A nanobody against the FAD assembly factor SdhE

A tryptophan on a helix is the most distinctive feature of this site. It lies close enough to a glutamate that one arginine from a binder can pack on the ring and pair with the acid. The target is SdhE from a Rhodobiaceae bacterium, a small protein of the family that helps attach FAD to succinate dehydrogenase. The rest of the site is mixed: greasy helix residues, several asparagines and acids, and a loop near the chain's end. The binder is a nanobody, which reaches its target mainly through three loops, CDR1, CDR2 and CDR3. Structures and outcomes alike were computed here, never measured, so whether any design really binds is unknown.

Target sequence: MNKILIRKLIYRSWHRGTKELDMILGNFAESNLHNLNETELNEYLVILDEEDPDLYQWLVNNQNPNKNIDMNIINKIRNFINDNKISYD
Starting nanobody: QVQLVESGGGLVQPGGSLRLSCAASGSGFLLLEIGWYRQAPGEQRESVASMRASGRIEYADSVKGRFTISRDNAKNTVALQMNSLKPEDTAVYYCHAVFLEGRSLADYWGQGTQVTVSS

Here is the predicted structure of the unmutated complex.
């Protein structure tokens, strides 16, 4: 079942080696992976195989990938980031 | 850049309650974790309660069941409801937050608010 895969993906999300992405992806995974179906979990696994500089540009700087990447998961992570930004007033 | 301002400290009798509030100000940074630490005289600063961006909450064992952390995203505030206070809860309480600021994680601390539990 997906529980074992989800646990492995949460672990990988926290342990990439770049503190910034660990915190972004770890928090995303912890709150969101249980809501993903099997296809979406496999898409997330593909995202985790990407290099940290590329992920940072796509997720934080909102640059579009110049390769065939499923934007469904990218957009979910971007929404998570935006939902957790401090509102300015 | 980011400022954290605590409020709600004071003097209370054992068994009483206090509610601490921490208001975060600053523009556009991703908040990854926010919470409360405390430091009693002669002690090391210790984590009391924290909330991750994921919604995961952690409490120190000594406060579980008595303290509740909550967050109001619309006002960029986090609160600590402190019930059943004991003399050993006497400390300066600090708001602490971790942000992604530019390309780096940044830790911010409030100035602290005194909580005194005494007869």
């Amino acid at each position: 079942m997906n529980k074992i895969l989800i646990r492995k993906l949460i672990y990988r999300s926290w342990h990439r080696g770049t503190k910034e992405l660990d915190m972004i992806l770890g928090n995303f995974a912890e709150s969101n992976l249980h809501n993903l179906n099997e296809t979406e979990l496999n898409e997330y696994l593909v995202i985790l195989d990407e290099e940290d500089p590329d992920l940072y540009q796509w997720l934080v700087n909102n640059q579009n990938p110049n390769k065939n990447i499923d934007m469904n998961i990218i957009n979910k992570i971007r929404n998570f980031i935006n939902d957790n930004k401090i509102s300015y007033d | 850049q980011v400022q954290l301002v605590e409020s709600g400290g004071g003097l209370v009798q054992p068994g009483g309650s206090l509610r601490l509030s921490c208001a975060a100000s600053g523009s556009g940074f991703l908040l990854l974790e926010i919470g409360w630490y405390r430091q009693a005289p002669g002690e090391q600063r210790e984590s009391v309660a924290s909330m991750r961006a994921s919604g995961r909450i952690e409490y120190a064992d000594s406060v579980k069941g008595r303290f509740t952390i909550s967050r109001d995203n619309a006002k960029n505030t986090v609160a600590l409801q402190m019930n059943s206070l004991k003399p050993e809860d006497t400390a300066v309480y600090y708001c602490h937050a971790v942000f992604l600021e530019g390309r780096s994680l940044a830790d911010y601390w409030g100035q602290g608010t005194q909580v005194t539990v005494s007869s």

Numbering runs sequentially along each chain, not by an antibody scheme. In the starting model, the binder's Arg52 (CDR2) packed on the target's Trp14 and formed a salt bridge with its Glu30. Beside it, the backbones of Ala53 and Ser54 hydrogen-bonded to the target's Asn27. In CDR1, the backbones of Gly28 and Phe29 bonded to the backbone of the target's Ile86, while Leu30 and Leu32 covered greasy helix residues. In CDR3, Phe99, Leu100, Arg103 and Leu105 packed on the target. This was the first working design.

The first variant was Ser27Asp/Ser54Arg/Gly102Tyr, one edit in each loop. It was predicted to bind far worse, so the working design stayed as it was. Ser27 had packed on the target's Tyr88, Ser54 had bonded to Asn27 and Glu30, and the backbone of Gly102 had bonded to Tyr56. The variant's own placement on the target could not be modelled reliably. Bulk may have contributed, since arginine and tyrosine are much larger than the serine and glycine they replaced.

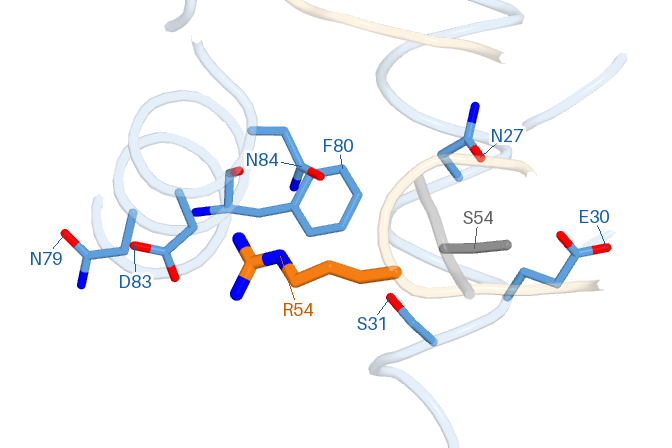
Ser54Arg laid onto the earlier design's pose, near the target's Asn27, Glu30 and Asn84, with the old side chain gray, the new one orange and target residues blue. These views use one predicted model apiece and draw its polar contacts as dashes; only those that persist from model to model count as bonds in the text.

Next came Ser104Asp/Leu105Tyr, in CDR3. The pair was predicted to be severely damaging and was not kept. Leu105 had packed on the target's Lys19, Glu20 and Met23, with Ser104 at the edge of Glu20. No dependable interface was predicted for the variant. Aspartate brings a negative charge towards Glu20, and repulsion there is a plausible part of the problem.

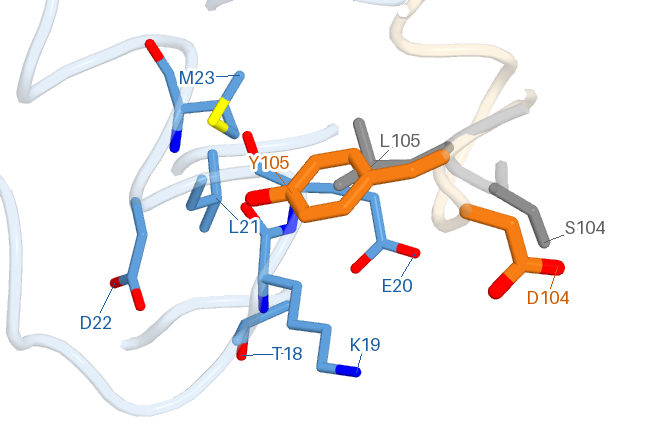
Leu105Tyr and Ser104Asp laid onto the earlier design's pose, near the target's Lys19, Glu20 and Met23.

Ser27Gly/Arg103Leu changed CDR1 and CDR3. This variant came out ahead in the prediction and became the working design. Gly27 kept only a marginal contact with the target's Tyr88. Leu103 still packed on Tyr56, and its backbone took over the hydrogen bond that Gly102 had made there; the backbone of Leu105 also gained one to Glu20. A greasy leucine probably suits the tyrosine ring, though the two edits were not tested apart.

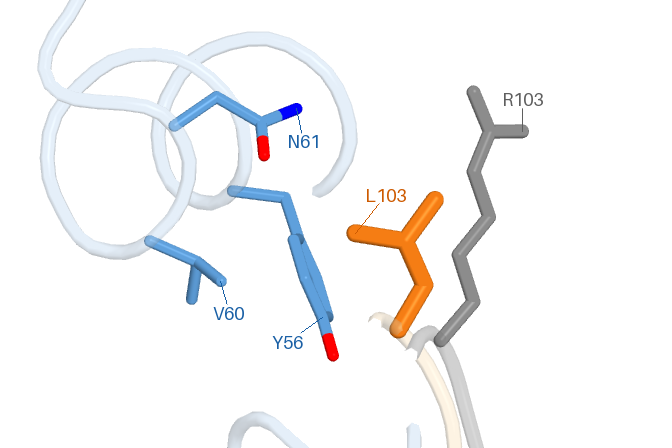
Arg103Leu, near the target's Tyr56, Val60 and Asn61.

On that background, Gly27Ser/Ala53Leu restored the original serine and enlarged a CDR2 side chain. It was predicted to bind far worse, and the working design was unchanged. Yet Ser27 packed on the target's Tyr88 again, and Leu53 kept its backbone bond to Asn27 while adding packing on Phe80 and Asn84. The backbone bond between the binder's Leu31 and the target's Asn84 was lost. On balance, the contacts do not account for so large a drop.

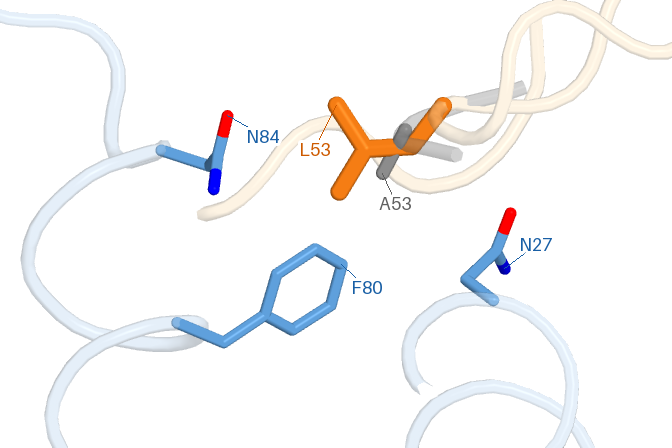
Ala53Leu, near the target's Asn27, Phe80 and Asn84.

Ala53Leu appeared again in Ala53Leu/Leu105Lys. The prediction put this variant far behind, and it was dropped. Ala53 had sat against the target's Asn27, and Leu105 against Lys19, Glu20 and Met23; the new arrangement was not predicted with any confidence. Lysine swaps a greasy side chain for a charged one beside Met23, and close to the like charge of Lys19, which may have hurt.

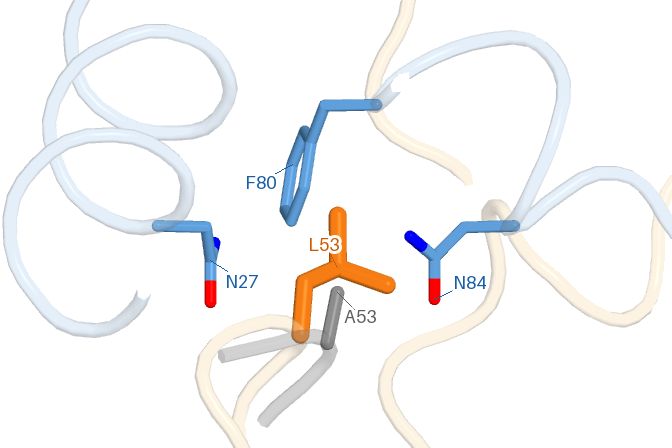
Ala53Leu laid onto the earlier design's pose, near the target's Asn27, Phe80 and Asn84.

Leu30Gly/Arg52Ser trimmed two side chains, one in CDR1 and one in CDR2. It was predicted to impair binding greatly, leaving the working design in place. Leu30 had packed on the target's Ile81 and Asn84, and Arg52 on Trp14 while pairing with Glu30. The variant had no trustworthy pose. Glycine has no side chain to cover Ile81 and serine has no charge to offer Glu30, so both losses could matter.

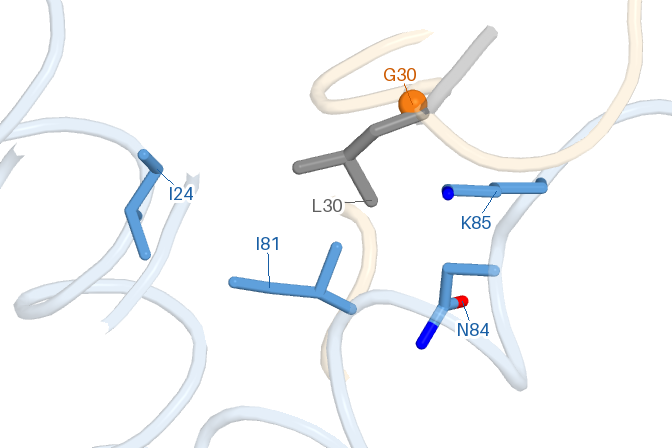
Leu30Gly laid onto the earlier design's pose, near the target's Ile24, Ile81, Asn84 and Lys85.

Arg52 was edited again in Arg52Glu/Phe99Ile. This variant, too, was predicted to bind far worse and was set aside. Arg52 had made the same contacts with the target's Trp14 and Glu30, and Phe99 in CDR3 had packed on Ile86. The modelled interface was unreliable. Glutamate would place like charges together at Glu30, a likely source of harm, but the share owed to Phe99Ile is unknown.

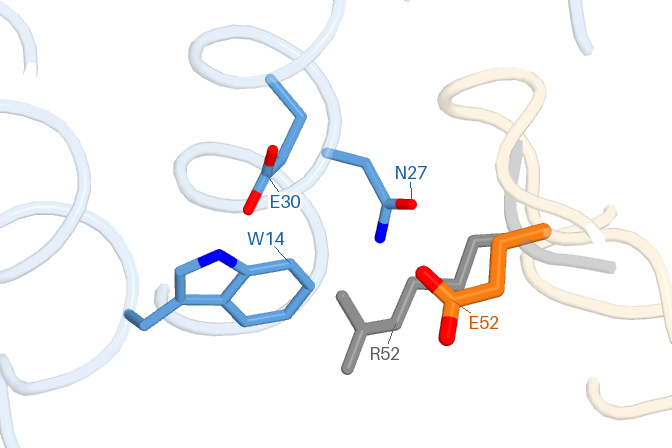
Arg52Glu, near the target's Trp14, Asn27 and Glu30.

Phe29Ile/Arg56Lys/Val98Glu touched all three loops. It was predicted to be highly damaging, so nothing was carried forward. Phe29 had met the target's Ile86 through its backbone, Arg56 had packed on Glu30, and Val98 had lain at the margin of Met23. The variant's position on the target remained uncertain. A charged glutamate near greasy Met23 is one plausible fault; Arg56Lys at least kept the positive charge.

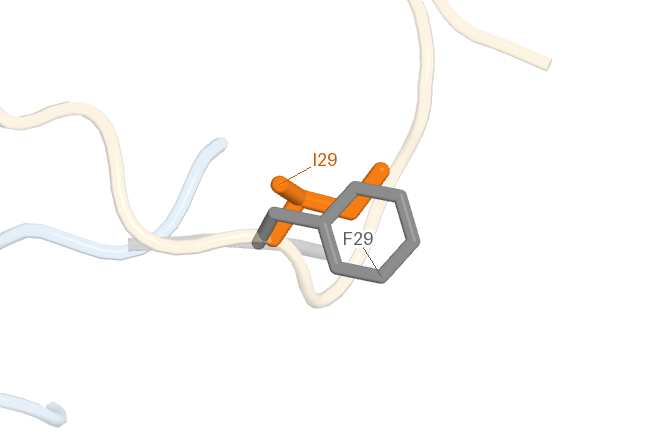
Phe29Ile, with no target residue close enough to be drawn.

Phe29Tyr/Leu32Ile made two modest changes within CDR1. Even so, it fell far behind in the prediction, and the working design stood. Leu32 had packed on the target's Met23, and Phe29 had used only its backbone to bond with Ile86. With no reliable pose for the variant, the contacts cannot say which edit did the harm.

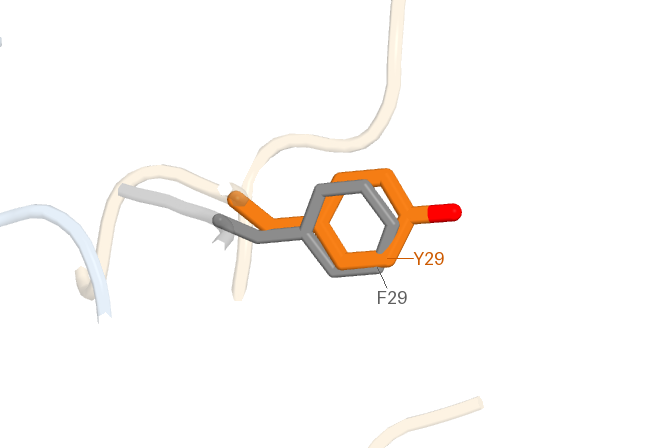
Phe29Tyr, with no target residue close enough to be drawn.

Phe29Arg/Ser104Arg added two positive charges, in CDR1 and CDR3. The variant was predicted to bind better and replaced the working design. Arg29 kept the backbone bond to the target's Ile86. Arg104 remained at the fringe of Glu20 and Tyr56, and the binder's Ala53 gained packing on Asn84. Attraction between Arg104 and acidic Glu20 may have helped, but neither arginine was tested alone.

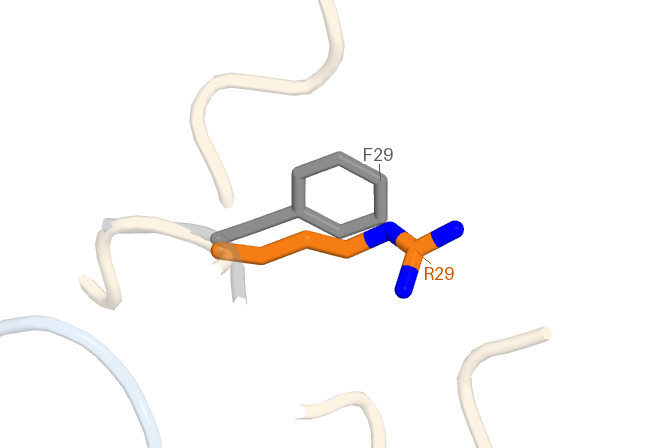
Phe29Arg, with no target residue close enough to be drawn.

Phe99Tyr/Leu100Trp altered neighbours in CDR3. It was predicted to be strongly damaging and was not adopted. Phe99 had packed on the target's Ile86, and Leu100 on Glu20 and Val60. No firm placement emerged for the replacements. Tryptophan is much bulkier than leucine and may not have fitted the same space.

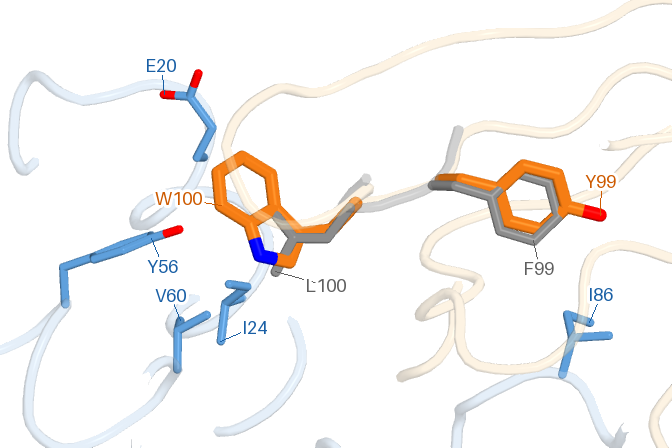
Leu100Trp and Phe99Tyr, near the target's Glu20, Ile24, Tyr56, Val60 and Ile86.

Glu33Met/Ala53Leu paired a CDR1 edit with the leucine seen before in CDR2. The variant was predicted to be tolerated, with binding about level, and the working design was retained. Met33 stayed at the edge of the target's Met23. Leu53 packed on Asn27, Phe80 and Asn84, and the binder's Arg56 gained a salt bridge with Glu30. Against this, Leu31 lost its backbone bond to Asn84 and Leu100 left Glu20 for Ile24. Gains and losses may roughly have cancelled.

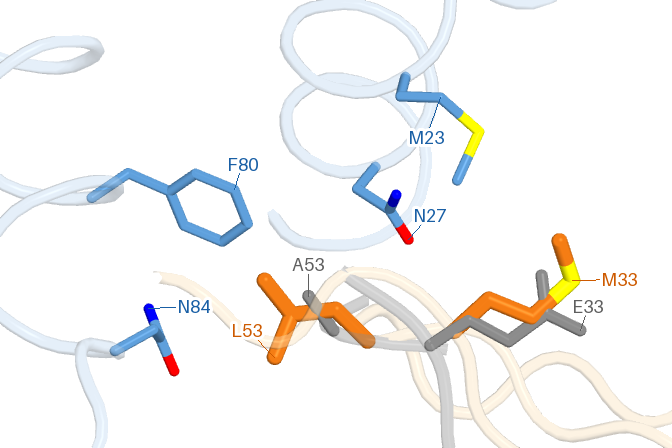
Ala53Leu and Glu33Met, near the target's Met23, Asn27, Phe80 and Asn84.

Gly26His/Ala53Gly/Arg104Lys again spanned three loops. It was predicted to bind far worse and was rejected. Gly53 kept the backbone bond to the target's Asn27 but lost the packing on Asn27 and Asn84. His26 and Lys104 made only the slight contacts of their predecessors. Removing the side chain at position 53 is a plausible part of the cost, though three edits came together.

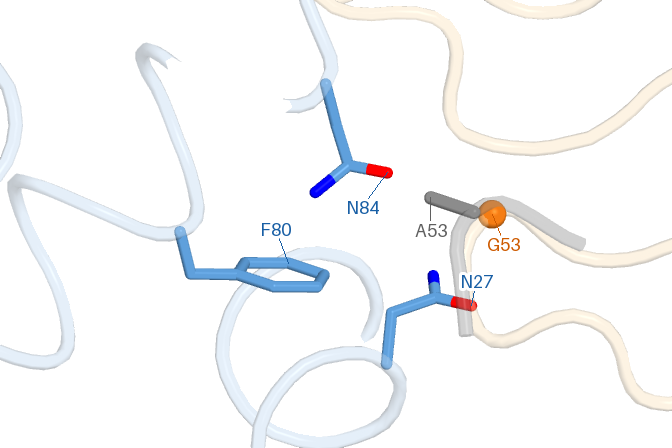
Ala53Gly, near the target's Asn27, Phe80 and Asn84.

Gly27Arg/Leu31Met/Ala53Leu changed two CDR1 positions and brought back Leu53. This combination was predicted to be advantageous and became the working design. Arg27 packed on the target's Ser87 and Tyr88, where glycine had barely reached. Leu53 covered Asn27, Phe80 and Asn84 while its backbone held Asn27. Met31 had no lasting contact, giving up Leu31's bond to Asn84 and packing on Ile86. The larger side chains at 27 and 53 probably offset that loss.

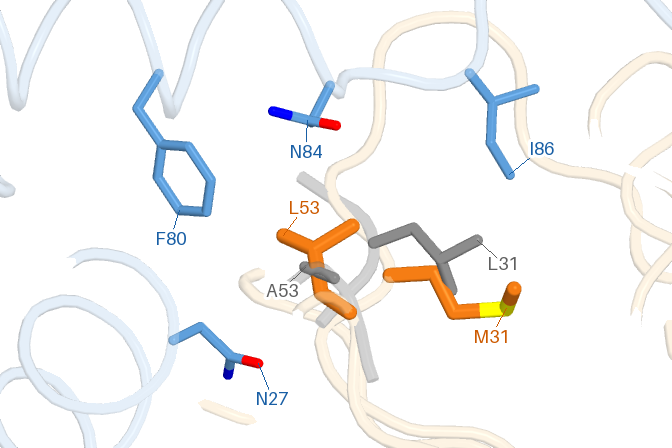
Ala53Leu and Leu31Met, near the target's Asn27, Phe80, Asn84 and Ile86.

Leu32Ile/Leu53Val substituted one greasy residue for another in CDR1 and CDR2. It was predicted to bind far worse, and the working design held. Ile32 still packed on the target's Met23, and Val53 still packed on Asn27, Phe80 and Asn84. What disappeared at position 53 was the backbone bond to Asn27, which may explain some of the fall.

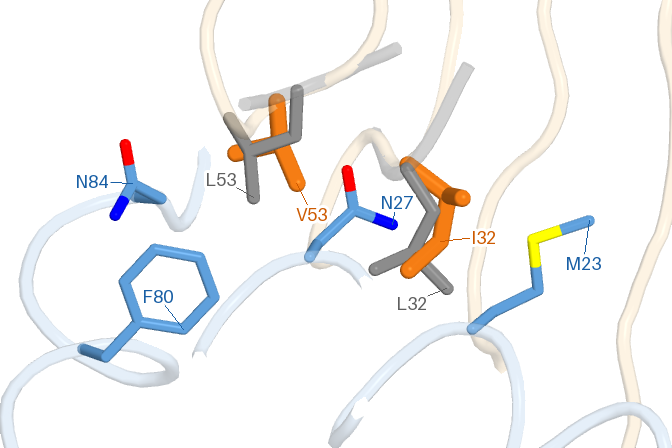
Leu53Val and Leu32Ile, near the target's Met23, Asn27, Phe80 and Asn84.

Leu32Phe/Leu105Tyr put aromatic rings in CDR1 and CDR3. The variant came out behind in the prediction, plainly but not drastically, and was not carried forward. Phe32 packed on the target's Met23 and also Ile24, and Tyr105 kept every contact of Leu105. Elsewhere, the binder's Arg56 lost its packing on Glu30, and Val98 its packing on Met23. Those losses are modest, and the contacts leave the result only partly explained.

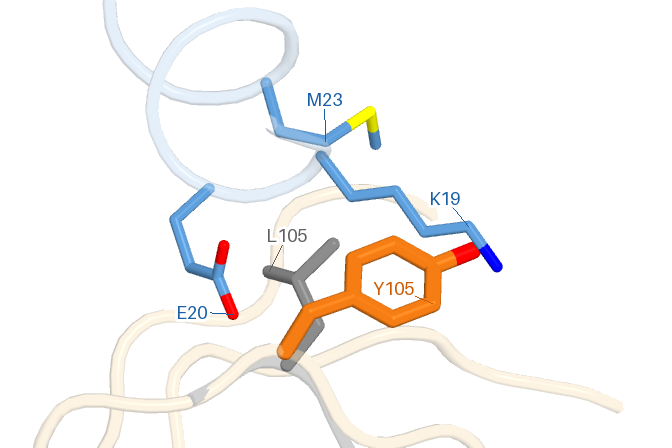
Leu105Tyr, near the target's Lys19, Glu20 and Met23.

The best design overall was therefore the one carrying Ser27Arg, Phe29Arg, Leu31Met, Ala53Leu, Arg103Leu and Ser104Arg relative to the start. It was predicted to bind far better than the starting nanobody, with a confidently modelled interface.

Final nanobody: QVQLVESGGGLVQPGGSLRLSCAASGRGRLMLEIGWYRQAPGEQRESVASMRLSGRIEYADSVKGRFTISRDNAKNTVALQMNSLKPEDTAVYYCHAVFLEGLRLADYWGQGTQVTVSS

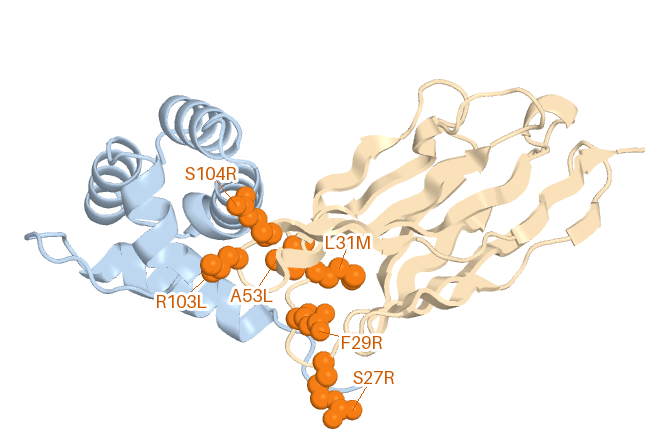
The whole final complex, target pale blue and binder pale orange, with side chains that differ from the start as orange spheres.

What does this target want from a binder? The predictions favor a positive arginine at 52, facing Trp14 and Glu30; serine and glutamate there both appeared in failing variants. At 53 they favor leucine against Asn27, Phe80 and Asn84, but only in the right company, since the same edit also appeared in much weaker variants. Leucine is the safer choice at 30, 32 and 105, where it meets greasy helix residues, and every replacement tried came with a predicted loss. Phe99 and Leu100 are likewise best left alone, and leucine at 103 suits Tyr56, Val60 and Asn61. Arginine at 27 can reach Ser87 and Tyr88, and arginine at 104 sits near Glu20; both arrived in favorable combinations, so their separate worth is unproven. Arginine at 29 did too, but its side chain has no contact that explains a benefit. The things to avoid are negative charge near Glu20 or Glu30, charge beside Met23, and the loss of the backbone bonds to Asn27 and Ile86. Because most edits were tested together, these are leanings of the predictions, not settled rules.